This site on a stress responsive alpha-beta barrel domain protein poses a mixed chemical problem. A run of negatively charged glutamates lies beside a patch of aromatic and aliphatic side chains, with lysines around the edges. Our 86-residue minibinder meets that surface with its second helix and its C-terminal tail.

Target sequence: MARWRSGNADVCKTSTAGVRFPHAPPSMIVHLALYKWKKTANKEEVNRIVKKIKLLKNRIEGIKDIKAGENFSKYNLGYSHAFVVFAEDKKSLEKYKNNKTHKEIAIKIERIEEESLGFDFED

Starting binder: SRLERRADRVLDRAEAVVAQSTHPDRERAEGFLARSRRRVRRLLRALRRGGDPRILRSQIDQLLDRATELAAALAAGEGDFEFNPI

Backbone model:
Amino acid sequence: MARWRSGNADVCKTSTAGVRFPHAPPSMIVHLALYKWKKTANKEEVNRIVKKIKLLKNRIEGIKDIKAGENFSKYNLGYSHAFVVFAEDKKSLEKYKNNKTHKEIAIKIERIEEESLGFDFED
Amino acid sequence: SRLERRADRVLDRAEAVVAQSTHPDRERAEGFLARSRRRVRRLLRALRRGGDPRILRSQIDQLLDRATELAAALAAGEGDFEFNPI
Repeated sequence: MARWRSGNADVCKTSTAGVRFPHAPPSMIVHLALYKWKKTANKEEVNRIVKKIKLLKNRIEGIKDIKAGENFSKYNLGYSHAFVVFAEDKKSLEKYKNNKTHKEIAIKIERIEEESLGFDFED
Repeated sequence: SRLERRADRVLDRAEAVVAQSTHPDRERAEGFLARSRRRVRRLLRALRRGGDPRILRSQIDQLLDRATELAAALAAGEGDFEFNPI
């Protein structure tokens, strides 16, 4: 009675880890950027960058939210700020990355960043 | 060291390609390579001070690969290079 050759959506086997169901809706994309600023970075400019990037959530279709703020973790390793974008899909994330205001902000960040780390995942 | 000389050669070549480019992203690319050189220098210092060579060499190689990709992208007239993770 074992008919497992076709590995399809048998309910008894769907609890097995590592198998993605074909009908599961795609999850949201979470786009994370962590920043360590140069010692010479202007704090007021950083604060303006944070405010400007957060406003983009209202200007780009498919961006669900943008969170950003200062790191208060003891495990910070000198990374003082994080930016998190919640996008519907990769296409929406590309619209965010290619947005004119985003590019202007990105150029300002490039001049003052010491280090950065990107981390993108689906949730 | 051999790794340091290789890193300098790779970065110097990428910088030369970018410096002669007429691409609209030339200045951003120059900044990217300057940041990459700073990070490579820090990793080389960590390696000289006894840091884990497997991790540090891998990180240096990734930075050098990205620098090479940038120079190639600008030379090809491509417009979608990601200069930062924001």

All structures and outcomes here are computational predictions, judged at the interface, rather than measurements. Each trial is compared with the parent sequence, the best design so far, and only improvements are carried forward. Residues belong to the binder unless marked as the target's.

## Trial 1: Positions 39, 42 and 82

Better, worse or tie: tyrosine in place of Arg39, leucine in place of Arg42 and aspartate in place of Glu82?

Prediction: Far worse. The helix arginines give up their salt bridges to target Glu113, Glu114 and Glu115, and the binder shifts. In the tail, Asp82 still pairs with target Lys97. Lost positive charge is a plausible cause, though no substitution is isolated.

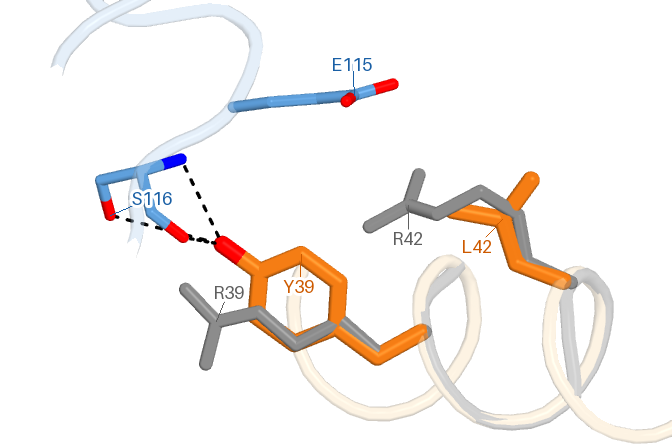
Tyr39 and Leu42 (orange) replace the old side chains (gray, overlaid on the new pose) near target Glu115 and Ser116 (blue). Here and below, any dashes link polar atoms that lie close in one sampled model; only those that persist from model to model count as bonds in the text.

## Trial 2: Position 42

Does valine in place of Arg42 leave affinity intact?

Prediction: Yes, roughly intact, and the parent sequence stays. Valine loses the salt bridges to target Glu114 and Glu115, which suggests that these alone contribute little.

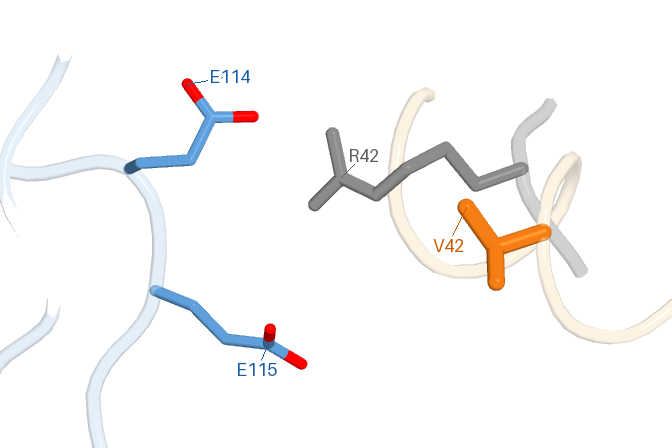
Valine in place of Arg42, with target Glu114 and Glu115.

## Trial 3: Position 82

With methionine in place of Glu82, how well does the design bind?

Prediction: Probably less well. Methionine rests against target Lys97 but cannot pair with its charge. That salt bridge apparently outweighs any repulsion between Glu82 and target Glu94.

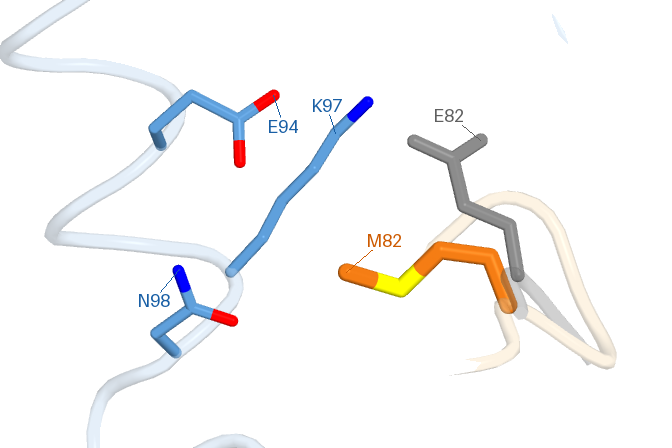
Methionine in place of Glu82, with target Glu94 and Lys97.

## Trial 4: Positions 42, 83 and 85

Would glutamate in place of Arg42, leucine in place of Phe83 and aspartate in place of Pro85 loosen the binder's grip?

Prediction: Yes, greatly. The tail's proline nestles against target Ala33, Tyr35 and Ser116 through Gly118, while aspartate keeps only the glycine from that packing. Glu42 also brings a like charge near target Glu115. Either could hurt, despite Leu83 settling against target Glu110.

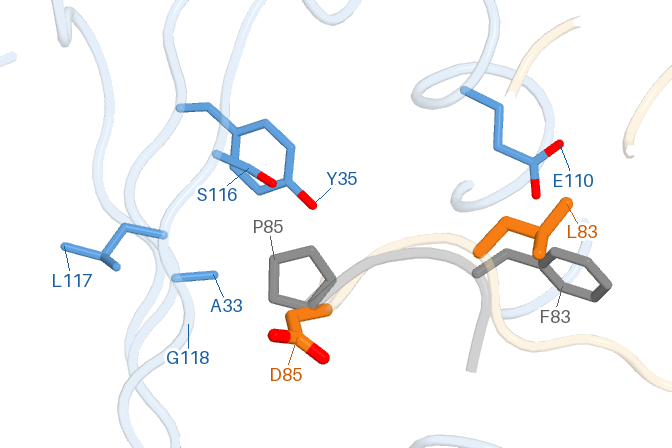
The Asp85 and Leu83 substitutions, with target Tyr35, Glu110 and Gly118.

## Trial 5: Positions 35 and 86

Is binding lost with tyrosine in place of both Arg35 and Ile86?

Prediction: Yes, it declines sharply. In the parent sequence, Arg35 engages target Glu110 and Glu113, and Ile86 fits among target Tyr35, Phe83, Ala106 and Ile109. The variant cannot be placed reliably, so its contacts offer no explanation.

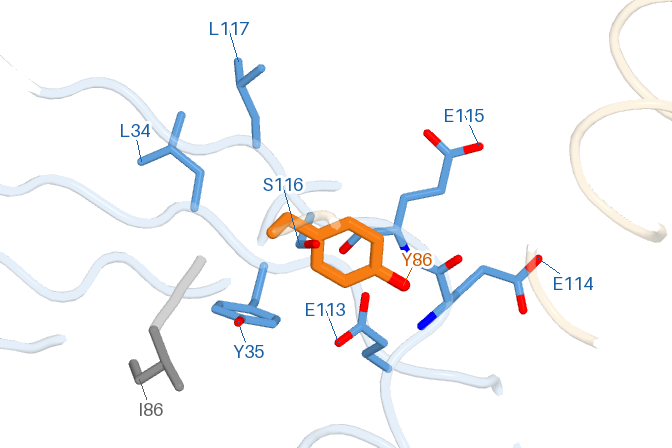
The Tyr86 substitution, overlaid on the parent's pose, with target Tyr35 and Glu113 through Leu117.

## Trial 6: Position 83

Is methionine in place of Phe83 better, worse or a tie?

Prediction: Worse. Both side chains only graze target Glu110, and Arg38 even gains a salt bridge, so the contacts leave this result unexplained.

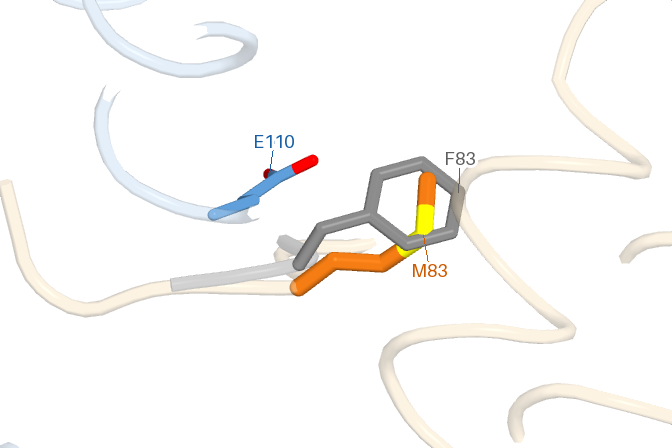
Methionine in place of binder Phe83, with target Glu110.

## Trial 7: Position 43

Does affinity hold with arginine in place of Leu43?

Prediction: It actually increases. Leucine makes no lasting contact from this helix position, whereas the long, positive arginine reaches target Glu115. The new salt bridge likely explains the gain, and Arg43 joins the parent sequence.

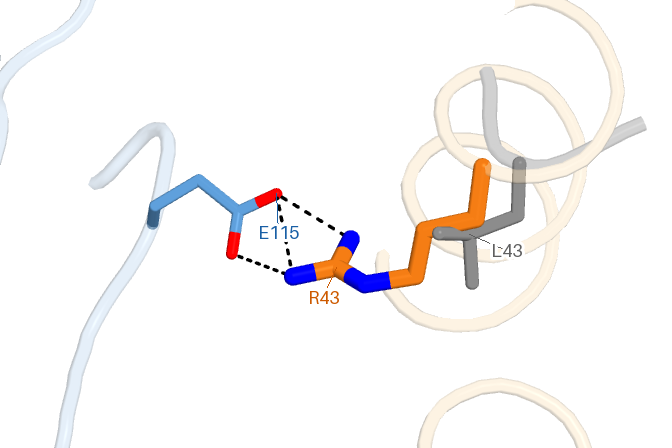
Arginine in place of Leu43, with target Glu115.

## Trial 8: Positions 28, 83 and 84

How well does the design bind with asparagine in place of Arg28, leucine in place of Phe83 and aspartate in place of Asn84?

Prediction: Probably far less well. All three positions let go of target Glu110, which loses Arg28's salt bridge, Asn84's hydrogen bond and Phe83's light touch. The blame cannot be divided from this trial alone.

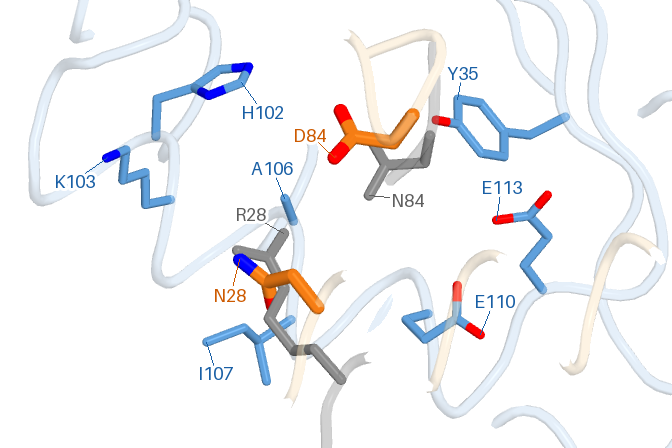
The Asp84 and Asn28 substitutions, with target Tyr35, Ile107 and Glu110.

## Trial 9: Position 28

Would the binder lose grip with alanine in place of Arg28?

Prediction: Yes, its grip would loosen greatly. Alanine still touches target Ile107 but cannot form the salt bridge to target Glu110. Arg35 picks up that glutamate without rescuing the design, suggesting that arginine's reach and charge matter specifically at position 28.

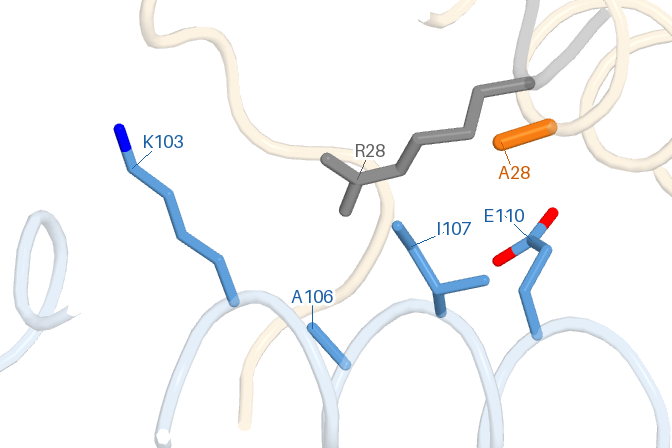
Alanine in place of Arg28, with target Ile107 and Glu110.

## Trial 10: Positions 25 and 84

Is binding lost with tyrosine in place of Asp25 and isoleucine in place of Asn84?

Prediction: Yes, it declines. Loop position 25 only brushes target Lys103 either way. Ile84 adds packing against target Ala106 and Ile109 but forfeits the hydrogen bond to target Glu110, hinting that a polar side chain suits this spot.

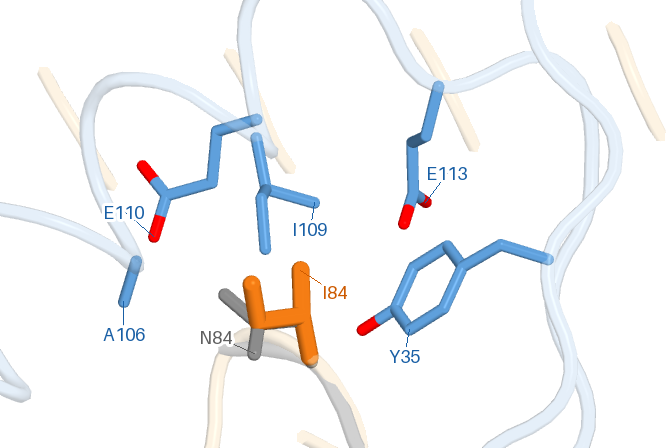
Isoleucine in place of Asn84, with target Ala106, Ile109 and Glu110.

## Trial 11: Positions 29 and 39

Better, worse or tie: glycine in place of Ala29 and lysine in place of Arg39?

Prediction: Better, and both carry forward. Lysine preserves the salt bridge to target Glu113, while Arg42 takes over Arg39's hydrogen bond to the backbone of target Glu114. Position 29 has no stable target contact, and the source of the gain is unclear.

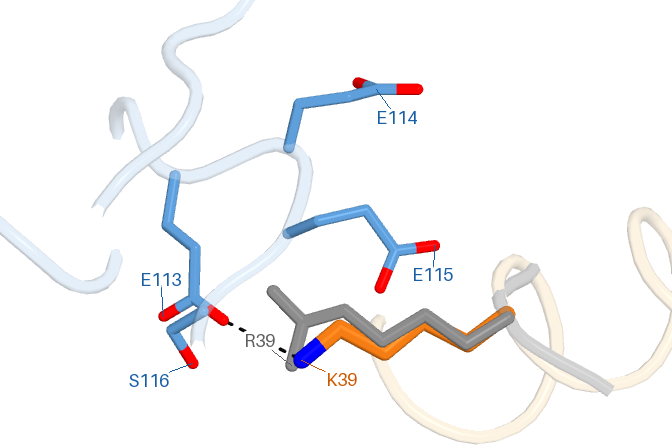
Lysine in place of Arg39, with target Glu113 through Ser116.

## Trial 12: Positions 22 and 39

Is affinity intact with aspartate in place of Thr22 and tyrosine in place of Lys39?

Prediction: No, it drops. Tyrosine lies against target Glu114 and Glu115 and trades the salt bridge with target Glu113 for a hydrogen bond. The lost charge may matter, but so may Asp22, in a loop outside the interface.

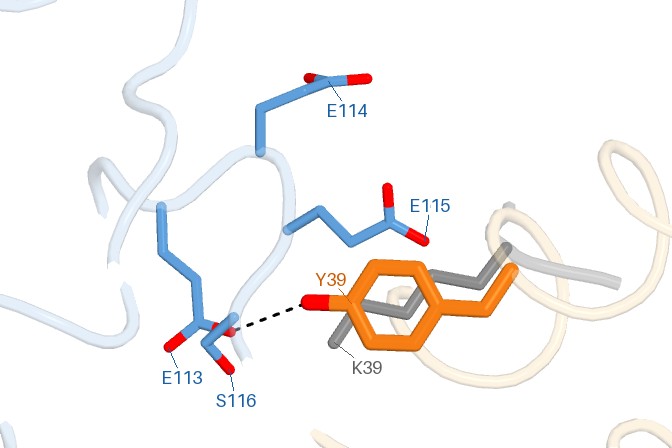
Tyrosine in place of Lys39, with target Glu113 through Ser116.

## Trial 13: Position 12

With serine in place of Asp12, how well does the design bind?

Prediction: Probably about as well as before. Neither residue engages the target from the first helix, and Asp12 stays.

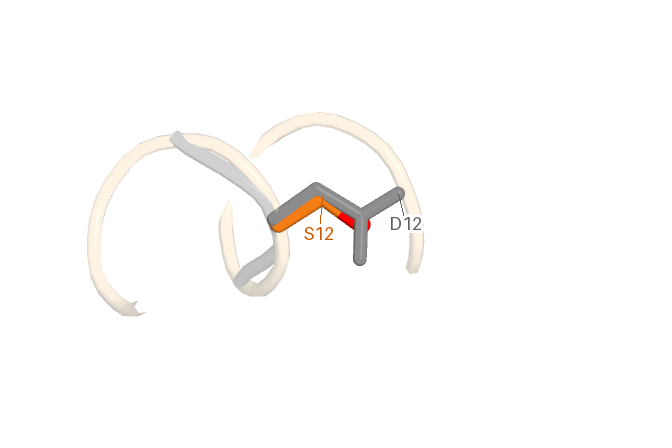
Serine in place of Asp12, with no target residue nearby.

## Trial 14: Positions 12 and 30

Would serine in place of Asp12 and leucine in place of Glu30 loosen the grip?

Prediction: No, it stays about the same. Neither helix position makes lasting target contact before or after, and neither substitution is kept.

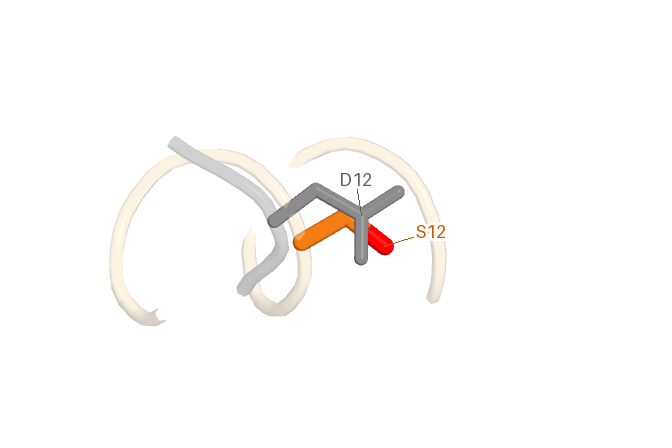
The Ser12 substitution, with no target residue close enough to draw.

## Trial 15: Positions 43 and 86

Is binding lost with glutamate in place of Arg43 and valine in place of Ile86?

Prediction: Yes, it declines. Valine keeps isoleucine's partners, while the charge reversal removes the salt bridge to target Glu115, and Lys39 loses its own to target Glu113. Glu43 is the likelier cause, although the smaller valine may contribute.

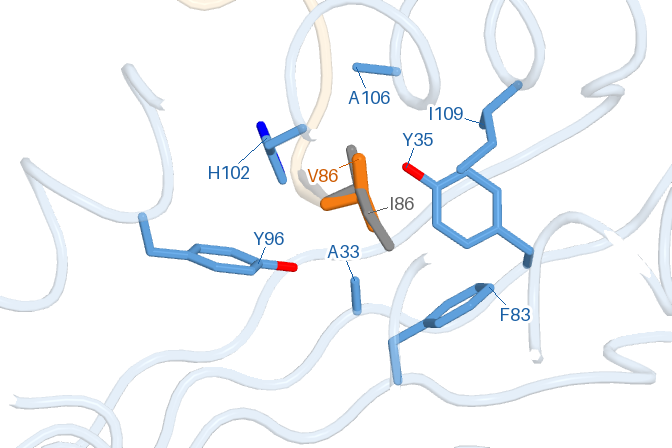
Valine in place of Ile86, with target Tyr35, Phe83, Ala106 and Ile109.

## Trial 16: Position 13

Is aspartate in place of Arg13 better, worse or a tie?

Prediction: About a tie, so Arg13 stays. This first-helix position sits outside the interface, which probably explains why it tolerates a charge reversal.

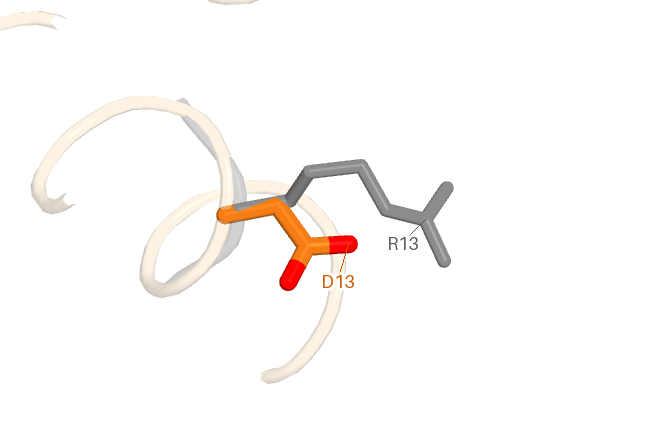
Aspartate in place of Arg13, with no target residue nearby.

## Trial 17: Positions 39, 41 and 84

Does affinity hold with tyrosine in place of Lys39 and serine in place of both Arg41 and Asn84?

Prediction: It actually increases, and all three carry forward. Ser84 hydrogen-bonds to target Tyr35 and Glu113, where asparagine engaged target Glu110. Tyr39 loses lysine's salt bridge but still leans on target Glu115, and position 41 stays out of contact. Since Tyr39 also appears in the unfavorable trial 12, Ser84 is a tempting but unproven explanation.

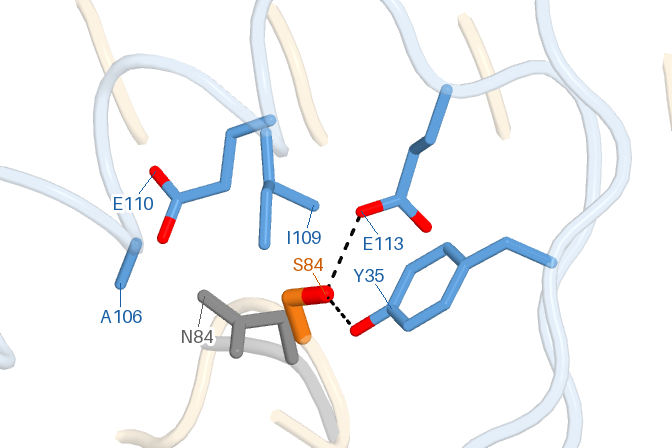
Serine in place of Asn84, with target Tyr35, Glu110 and Glu113.

## Trial 18: Position 85

How well does the design bind with valine in place of Pro85?

Prediction: Probably less well. The backbone hydrogen bond to target His31 survives, but packing against target Ala33, Ser116 and Leu117 disappears. Proline's rigid ring seems to fit these strands in a way that branched valine cannot.

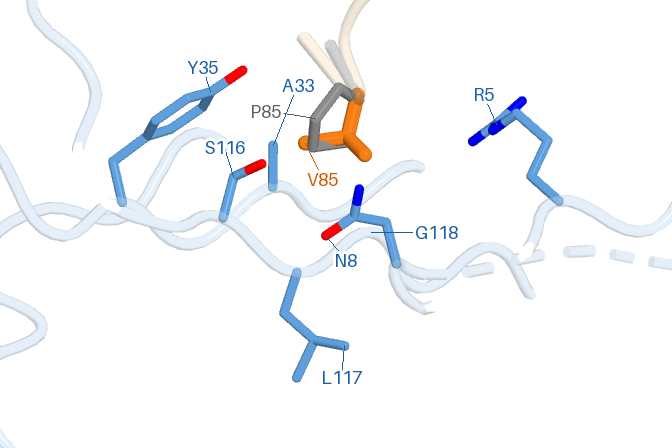
Valine in place of Pro85, with target Ala33, Tyr35 and Ser116 through Gly118.

## Trial 19: Positions 28, 85 and 86

Would the binder lose grip with tyrosine in place of Arg28, alanine in place of Pro85 and methionine in place of Ile86?

Prediction: Yes, by a wide margin. Tyr28 spreads along the target helix but loses the salt bridge to target Glu110. Ala85 sheds proline's packing, and Met86 loses contact with target Ala106 and a backbone hydrogen bond to target Tyr96. Each could contribute.

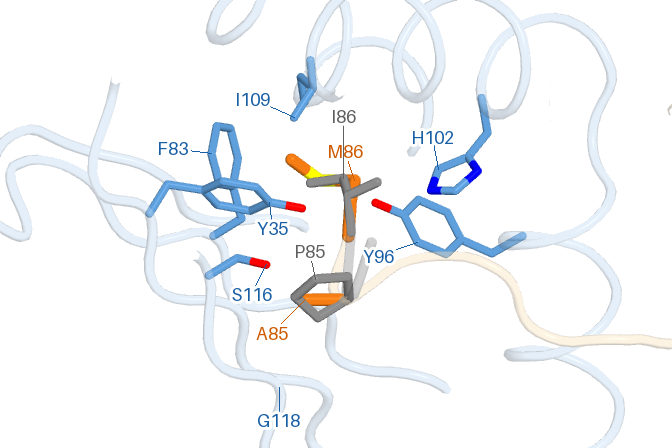
The Met86 and Ala85 substitutions, with target Tyr35, Phe83, Tyr96 and His102.

## What this target wants

The best design comes from trial 17 and is predicted to bind far better than the start. It carries Gly29, Tyr39, Ser41, Arg43 and Ser84.

Final binder: SRLERRADRVLDRAEAVVAQSTHPDRERGEGFLARSRRYVSRRLRALRRGGDPRILRSQIDQLLDRATELAAALAAGEGDFEFSPI

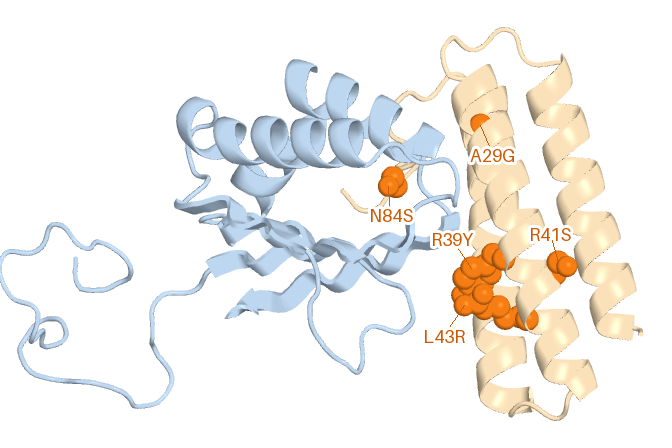
The final complex, with the target pale blue, the binder pale orange and side chains that differ from the start as orange spheres.

Along the helix, the predictions favor long, positive side chains in particular places: Arg28 for target Glu110 and Arg43 for target Glu115. Arg35 and Arg38 also pair with the glutamates, though neither is tested alone. Not every charge is needed, since position 42 tolerates valine and the best design has tyrosine at 39.

In the tail, they favor a negative charge at 82 for target Lys97, phenylalanine over methionine at 83, and a small, neutral hydrogen-bonding residue at 84. Pro85 fits against the target's strands, while Ile86 sets its side chain in the hydrophobic patch and its backbone against target His31, Tyr35, Tyr96 and His102.

The predictions argue most directly against trimming Arg28, replacing Pro85 or removing the charge at 82. Combined substitutions also caution against acidic residues facing the glutamates and a hydrophobic side chain at 84.